# Side-chain changes in a minibinder against PqqD

The target is coenzyme PQQ synthesis protein D (PqqD) from an unclassified member of the Parcubacteria group, possibly a single domain of the protein. The binder is an 85-residue minibinder.

Target sequence: MSKTRPLIDDKKAKIGKSSLFKKTDEGLFVVNLKTGLYYTINGSGEHIWLAIKKGKKPRQIVKDLAKRFRIKIEKAEREVVSYLEKLEKEKLIIRCR

Starting binder sequence: ERFVFRASDPFNGRAGGDSDEAYLATITAGDETFEYVFIAPTERPARIQAEILADAIERRARARGKKVKIRIRLEPYEYTEEDLQ

Co-folded model of the target and the binder:
Amino acid sequence: MSKTRPLIDDKKAKIGKSSLFKKTDEGLFVVNLKTGLYYTINGSGEHIWLAIKKGKKPRQIVKDLAKRFRIKIEKAEREVVSYLEKLEKEKLIIRCR
Amino acid sequence: ERFVFRASDPFNGRAGGDSDEAYLATITAGDETFEYVFIAPTERPARIQAEILADAIERRARARGKKVKIRIRLEPYEYTEEDLQ
């Protein structure tokens, strides 16, 4: 039987100091000053990014995402886990330990 | 020498376009001038990114006690392999 609670590291993430962004009608434009790369983030990614900016912990982000997009909690957990890993790989966020 | 900014889309699996255009942003902050090259398909994403950088420049000046006037000039740019090195 699967556990009912998410298997997620609930330590808070932070937007990196080199990660600049601007919200627009089309989503977020993000610039990484360290790498010289820029990104367009929208949909659930935009929601996750803004939740990180507000200091929400990953489990709260999962709950908020599931409610906002009307998806199952397990699916929201997978999306949040995957997205946080990608953001960290791109050096856009810092994961607390 | 100029910083070159280019698109990355690891979340959708796309890289920068085959025929992407480039834009030179010249940001003037008081006596200082900053030049950035943005590889972007159109002027709008380049302008948004230039605005992001201009805001950061203004905030840095304000943190040092200076109130500077920011101006952004954005123009099409023919980048070369030298710009990528």

The site spans the target's strands, including L20, F29, V31 and G36 to I41, their neighboring loops, and a helical patch formed by Y83, K86, L87 and E90. The binder's first strand pairs with the target backbone at G36 and Y38, the following loop reaches the helical patch, and its first helix lies against the target's strands. All structures and outcomes described here are computed predictions, and none has been checked by experiment.

## 1. F5R

Following F5R, the complex is predicted to show severely impaired binding. F5, in the binder's first strand, rests against target V31, L33 and G36; with arginine, the binder can no longer be placed reliably. A charged group is probably costly on this nonpolar patch. The starting design is retained.

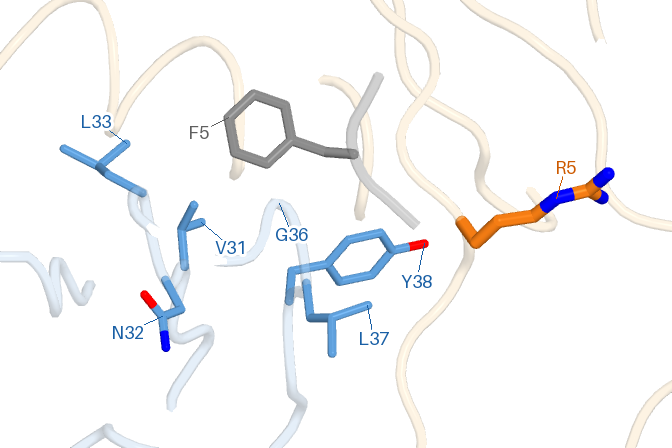
F5R laid onto the earlier design's pose, with the old side chain in gray, the new one in orange and target residues, including V31, L33 and G36, in blue. These views use one predicted model apiece and draw its polar contacts as dashes; the text follows the consensus of the predictions, so the two can differ.

## 2. Q49F

Modelled engagement of the target strengthens with Q49F. Glutamine in the binder's first helix contacts target V31 and Y38, and phenylalanine extends this to F29 and V30. Binder A56 also gains contact with target L20, while binder I52 loses target V31. The ring likely suits this hydrophobic, partly aromatic surface better than an amide does. Q49F is carried forward.

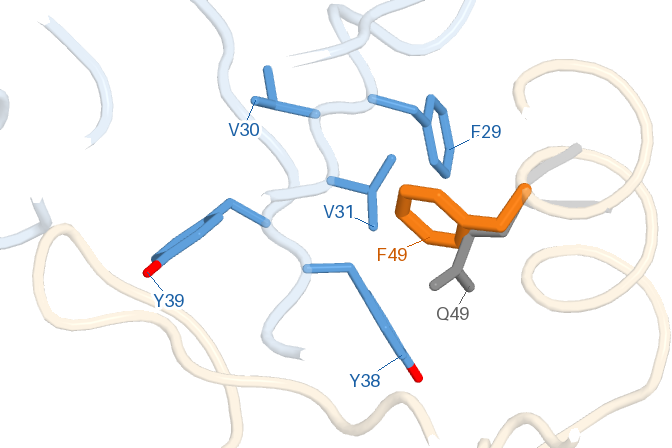
Q49F with target F29, V30, V31 and Y38.

## 3. F5M

For predicted binding, F5M is about neutral. Methionine keeps the contacts with target V31 and G36 but gives up L33, and binder R44 settles against target E26. A flexible nonpolar chain appears to be an adequate substitute for the ring. The best design so far keeps F5.

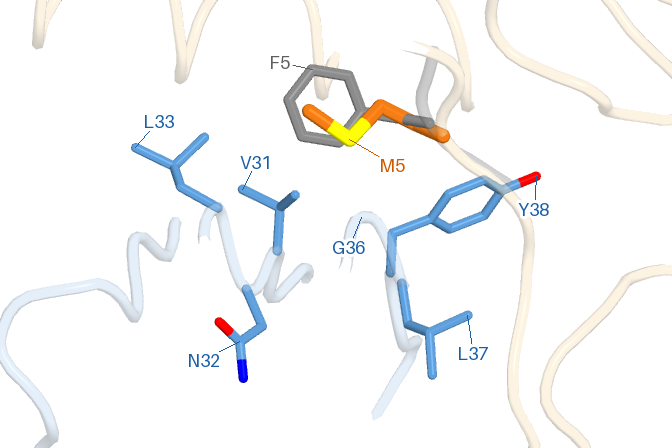
F5M with target V31, L33 and G36.

## 4. S8L

Following S8L, the complex shows weaker computed binding. Serine in the binder's loop fits against target L37 and Y39. Leucine loses both contacts, although the backbone hydrogen bond to target Y38 survives and binder R44 gains packing against target E26. The position may be too confined for a larger, branched side chain. S8 stays.

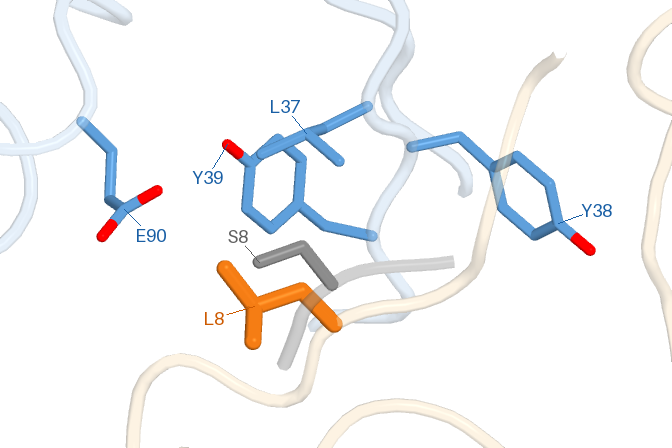
S8L with target L37, Y38, Y39 and E90.

## 5. R59Q

Predicted engagement by the R59Q variant is essentially unchanged. R59, in the binder's first helix, only grazes target L20, and glutamine makes no persistent contact. The positive charge seems to contribute little at this edge of the interface, and the change is not kept.

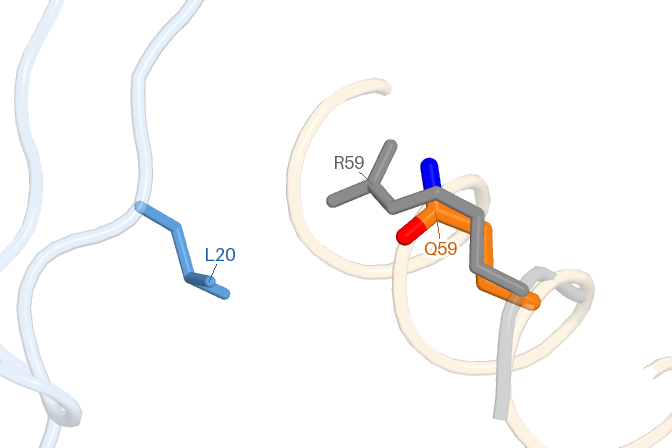
R59Q with target L20.

## 6. P10E

For modelled binding, P10E is beneficial. Proline in the binder's loop lies against target Y39 and E90, whereas glutamate gives up that packing and sits near the like charge of E90, normally an unfavorable arrangement.

Its neighbors, however, gain contacts. Binder S8 forms a hydrogen bond to target E90, and binder F11 adds packing against E90 and a backbone hydrogen bond to target K86. Removing proline's constraint may let the loop seat better, so the benefit need not come from the charge. P10E joins Q49F in the best design so far.

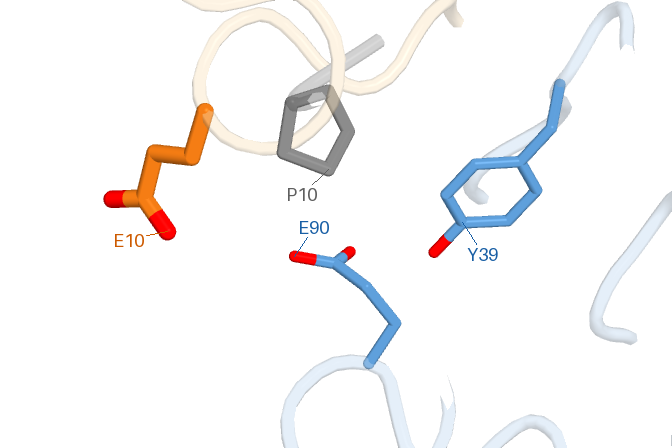
P10E with target Y39 and E90.

## 7. L53I

Following L53I, predicted binding stays about the same. Leucine in the binder's first helix lightly brushes target L20, V31 and L33, while isoleucine rests more firmly on L33 alone. The two hydrophobic arrangements are apparently equivalent, and L53 remains.

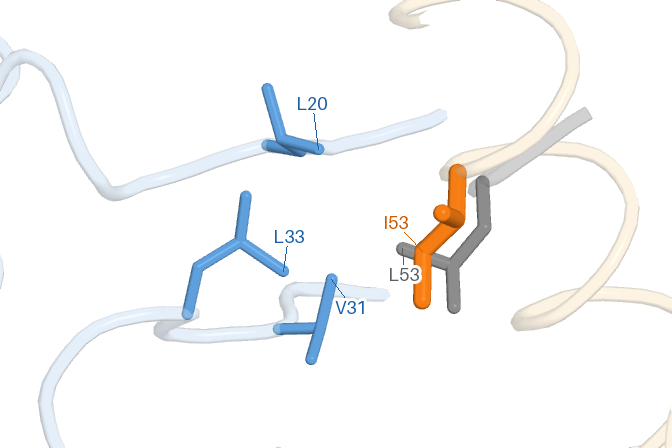
L53I with target L20, V31 and L33.

## 8. V4Q

Computed engagement wanes with V4Q. Both residues, in the binder's first strand, make only marginal contact with target G36, so the contacts do not explain the loss. Valine's preference for strand conformations may help support this segment. The change is discarded.

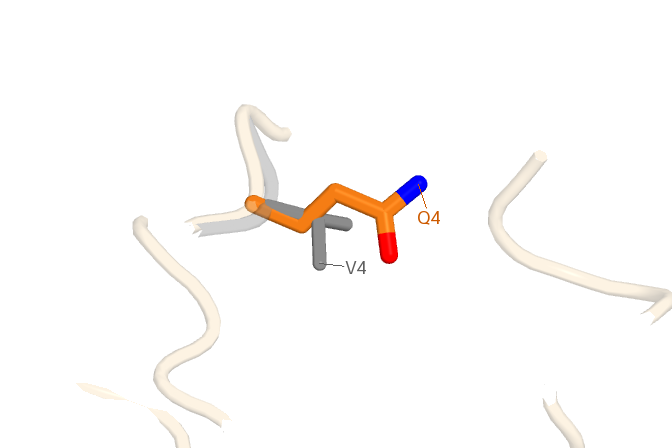
V4Q, with no target residue close enough to be drawn.

## 9. F3V

F3V is predicted to be roughly neutral for binding. F3, in the binder's first strand, leans on target G36, and the shorter valine has no lasting contact with the target. That contact therefore appears dispensable. The best design so far retains F3.

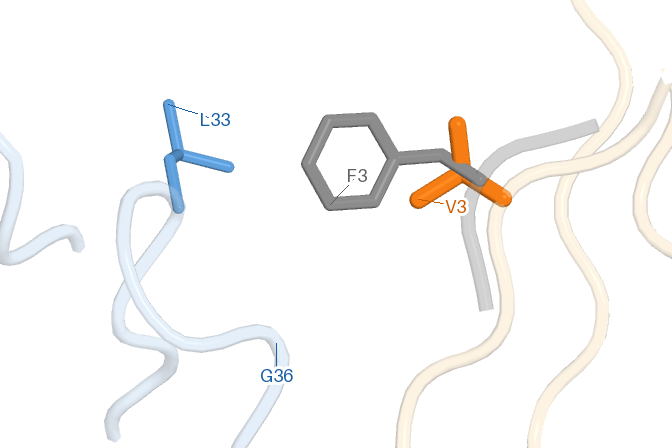
F3V with target L33 and G36.

## 10. F49K

Following F49K, the complex shows greatly impaired binding in the model. The binder's helix loses the ring that covers target F29, V30, V31 and Y38, and no dependable bound arrangement emerges. Burying lysine's charge against this surface is the likely penalty. F49 is kept.

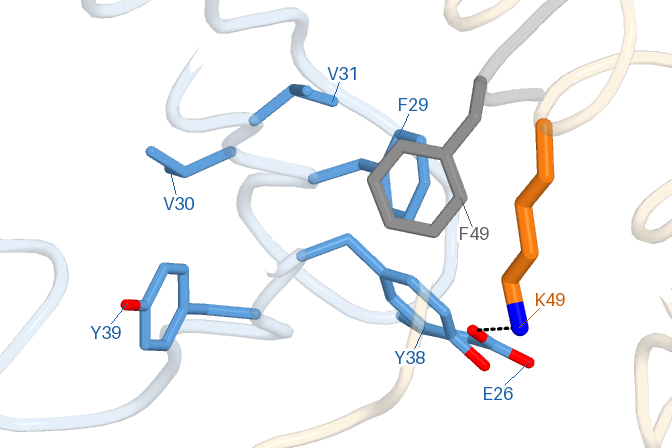
F49K with target F29, V30, V31 and Y38.

## 11. E51Q

Engagement by the E51Q variant is expected to remain much the same. E51, in the binder's first helix, forms a salt bridge with target K22, which glutamine scarcely reaches. Binder E10 also ceases to lie close to target E90. The salt bridge may be worth little, or reduced repulsion may offset its loss. E51 stays.

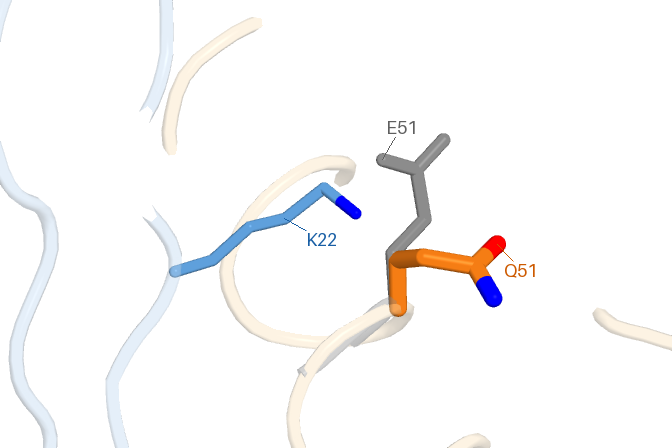
E51Q with target K22.

## 12. A40V

For predicted binding, A40V is favorable. Alanine, in the loop after the binder's third strand, only skims target Y38, whereas valine packs against it. The added nonpolar bulk plausibly fills space beside the tyrosine, outweighing a lost contact between binder F49 and target V30. A40V is carried forward with Q49F and P10E.

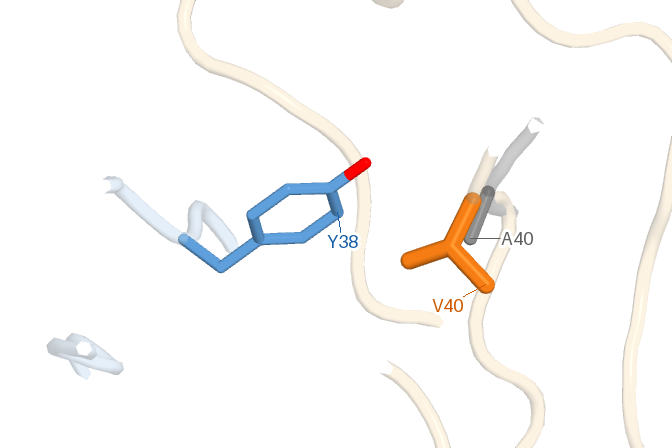
A40V with target Y38.

## 13. N12D

Following N12D, computed binding is largely unaltered. Neither residue at this binder loop position holds a contact with the target, which may be why the new charge is tolerated. The backbone hydrogen bond between binder S8 and target Y38 disappears without evident cost. The change is not adopted.

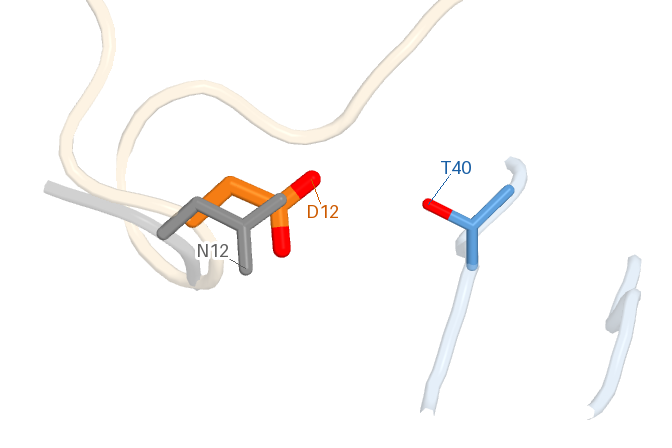
N12D with target T40.

## 14. F49M

Modelled engagement weakens with F49M. Methionine in the binder's helix meets target F29, V31 and Y38, as phenylalanine does, but the backbone hydrogen bond from binder I39 to target Y38 is lost. Together with the glutamine and lysine results, this suggests that a rigid aromatic ring fits best, perhaps by holding Y38 in place. F49 remains.

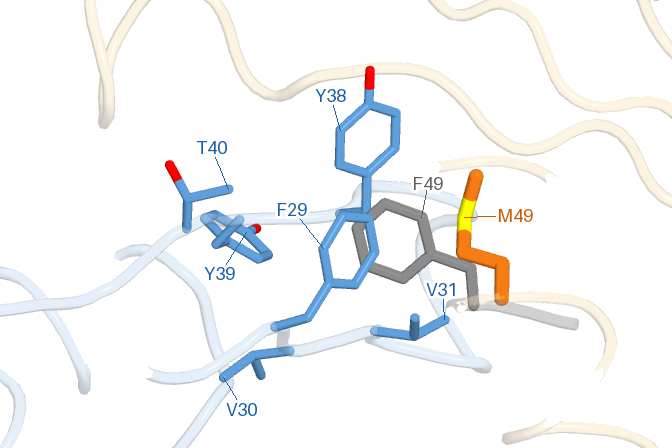
F49M with target F29, V31 and Y38.

## 15. F11V

For predicted binding, F11V is detrimental. From the binder's loop, F11 bridges target strand residues Y39 and I41 and helical residues Y83, K86, L87 and E90. Valine loses the packing against K86 and L87 and the backbone hydrogen bond to K86, although binder E10 gains contact with target E90. Valine is probably too short to fill this pocket, and F11 is retained.

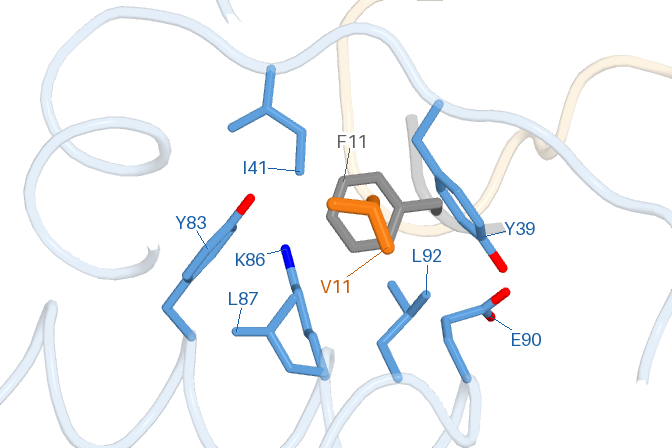
F11V with target Y39, I41, Y83, K86, L87 and E90.

## 16. V37I

Following V37I, the complex shows little difference in modelled binding. Neither side chain at this position in the binder's third strand makes sustained contact with the target, consistent with a conservative change outside the interface. V37 stays.

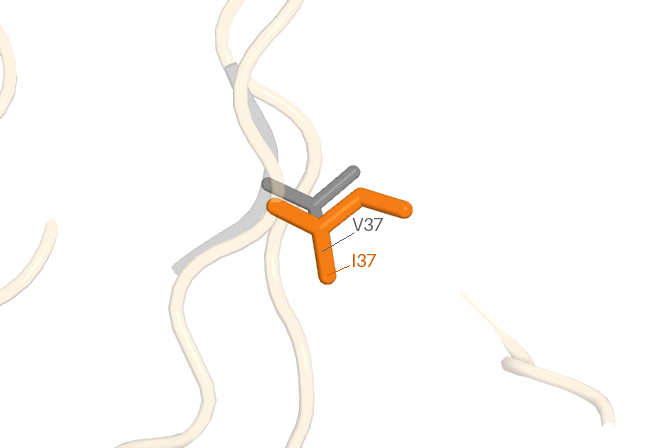
V37I, with no target residue near enough to be shown.

## 17. F5W

Predicted engagement declines with F5W. Tryptophan in the binder's first strand keeps target V31, L33 and G36 and adds N32 and L37, but binder I48 loses contact with target T24. The larger ring may shift the binder enough to unsettle its helix, so broader local contact need not mean a better fit. This step is not carried forward.

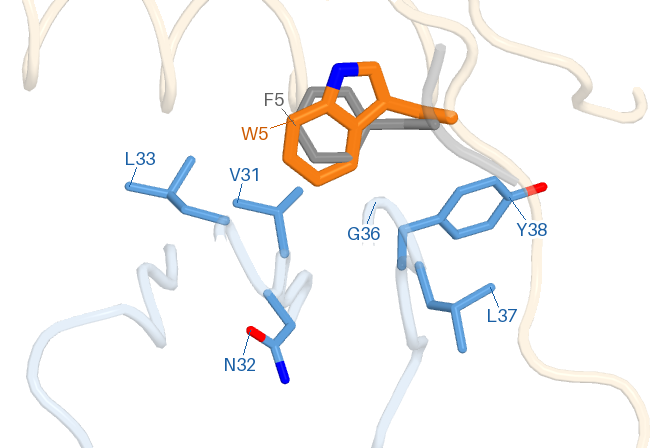
F5W with target V31, N32, L33, G36 and L37.

## Final design and target preferences

The best design overall combines P10E, A40V and Q49F and is predicted to bind far better than the starting design.

Final binder sequence: ERFVFRASDEFNGRAGGDSDEAYLATITAGDETFEYVFIVPTERPARIFAEILADAIERRARARGKKVKIRIRLEPYEYTEEDLQ

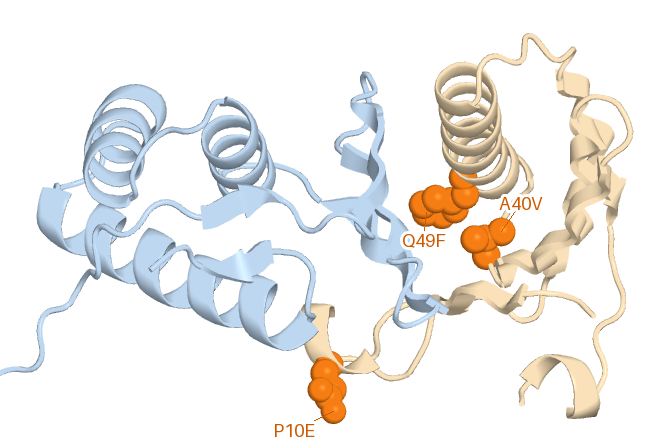
The final complex, with the target in pale blue, the binder in pale orange and the side chains changed by P10E, A40V and Q49F as orange spheres.

The predictions favor well-fitted hydrophobic side chains around a backbone pairing of binder R6 and S8 with the target strand at G36 and Y38. Phenylalanine is preferred at binder position 49, over target F29, V31 and Y38, and at position 11, between the target's strand and helix. Binder position 5 suits a nonpolar residue of the size of phenylalanine or methionine, and valine at position 40 adds packing against target Y38. Binder I48, I52 and A56 extend the nonpolar face, although none is varied here.

In the binder's loop, the predictions favor serine over leucine at position 8 and glutamate over proline at position 10, possibly for reasons of loop geometry. Binder positions 3, 12, 37, 51, 53 and 59 each tolerate the one substitution tried. The changes to avoid in the binder, by the same predictions, are positive charge at 5 or 49 above all, then excess bulk at 5 or 8, loss of the ring at 11 or 49, and glutamine in place of the strand valine at 4.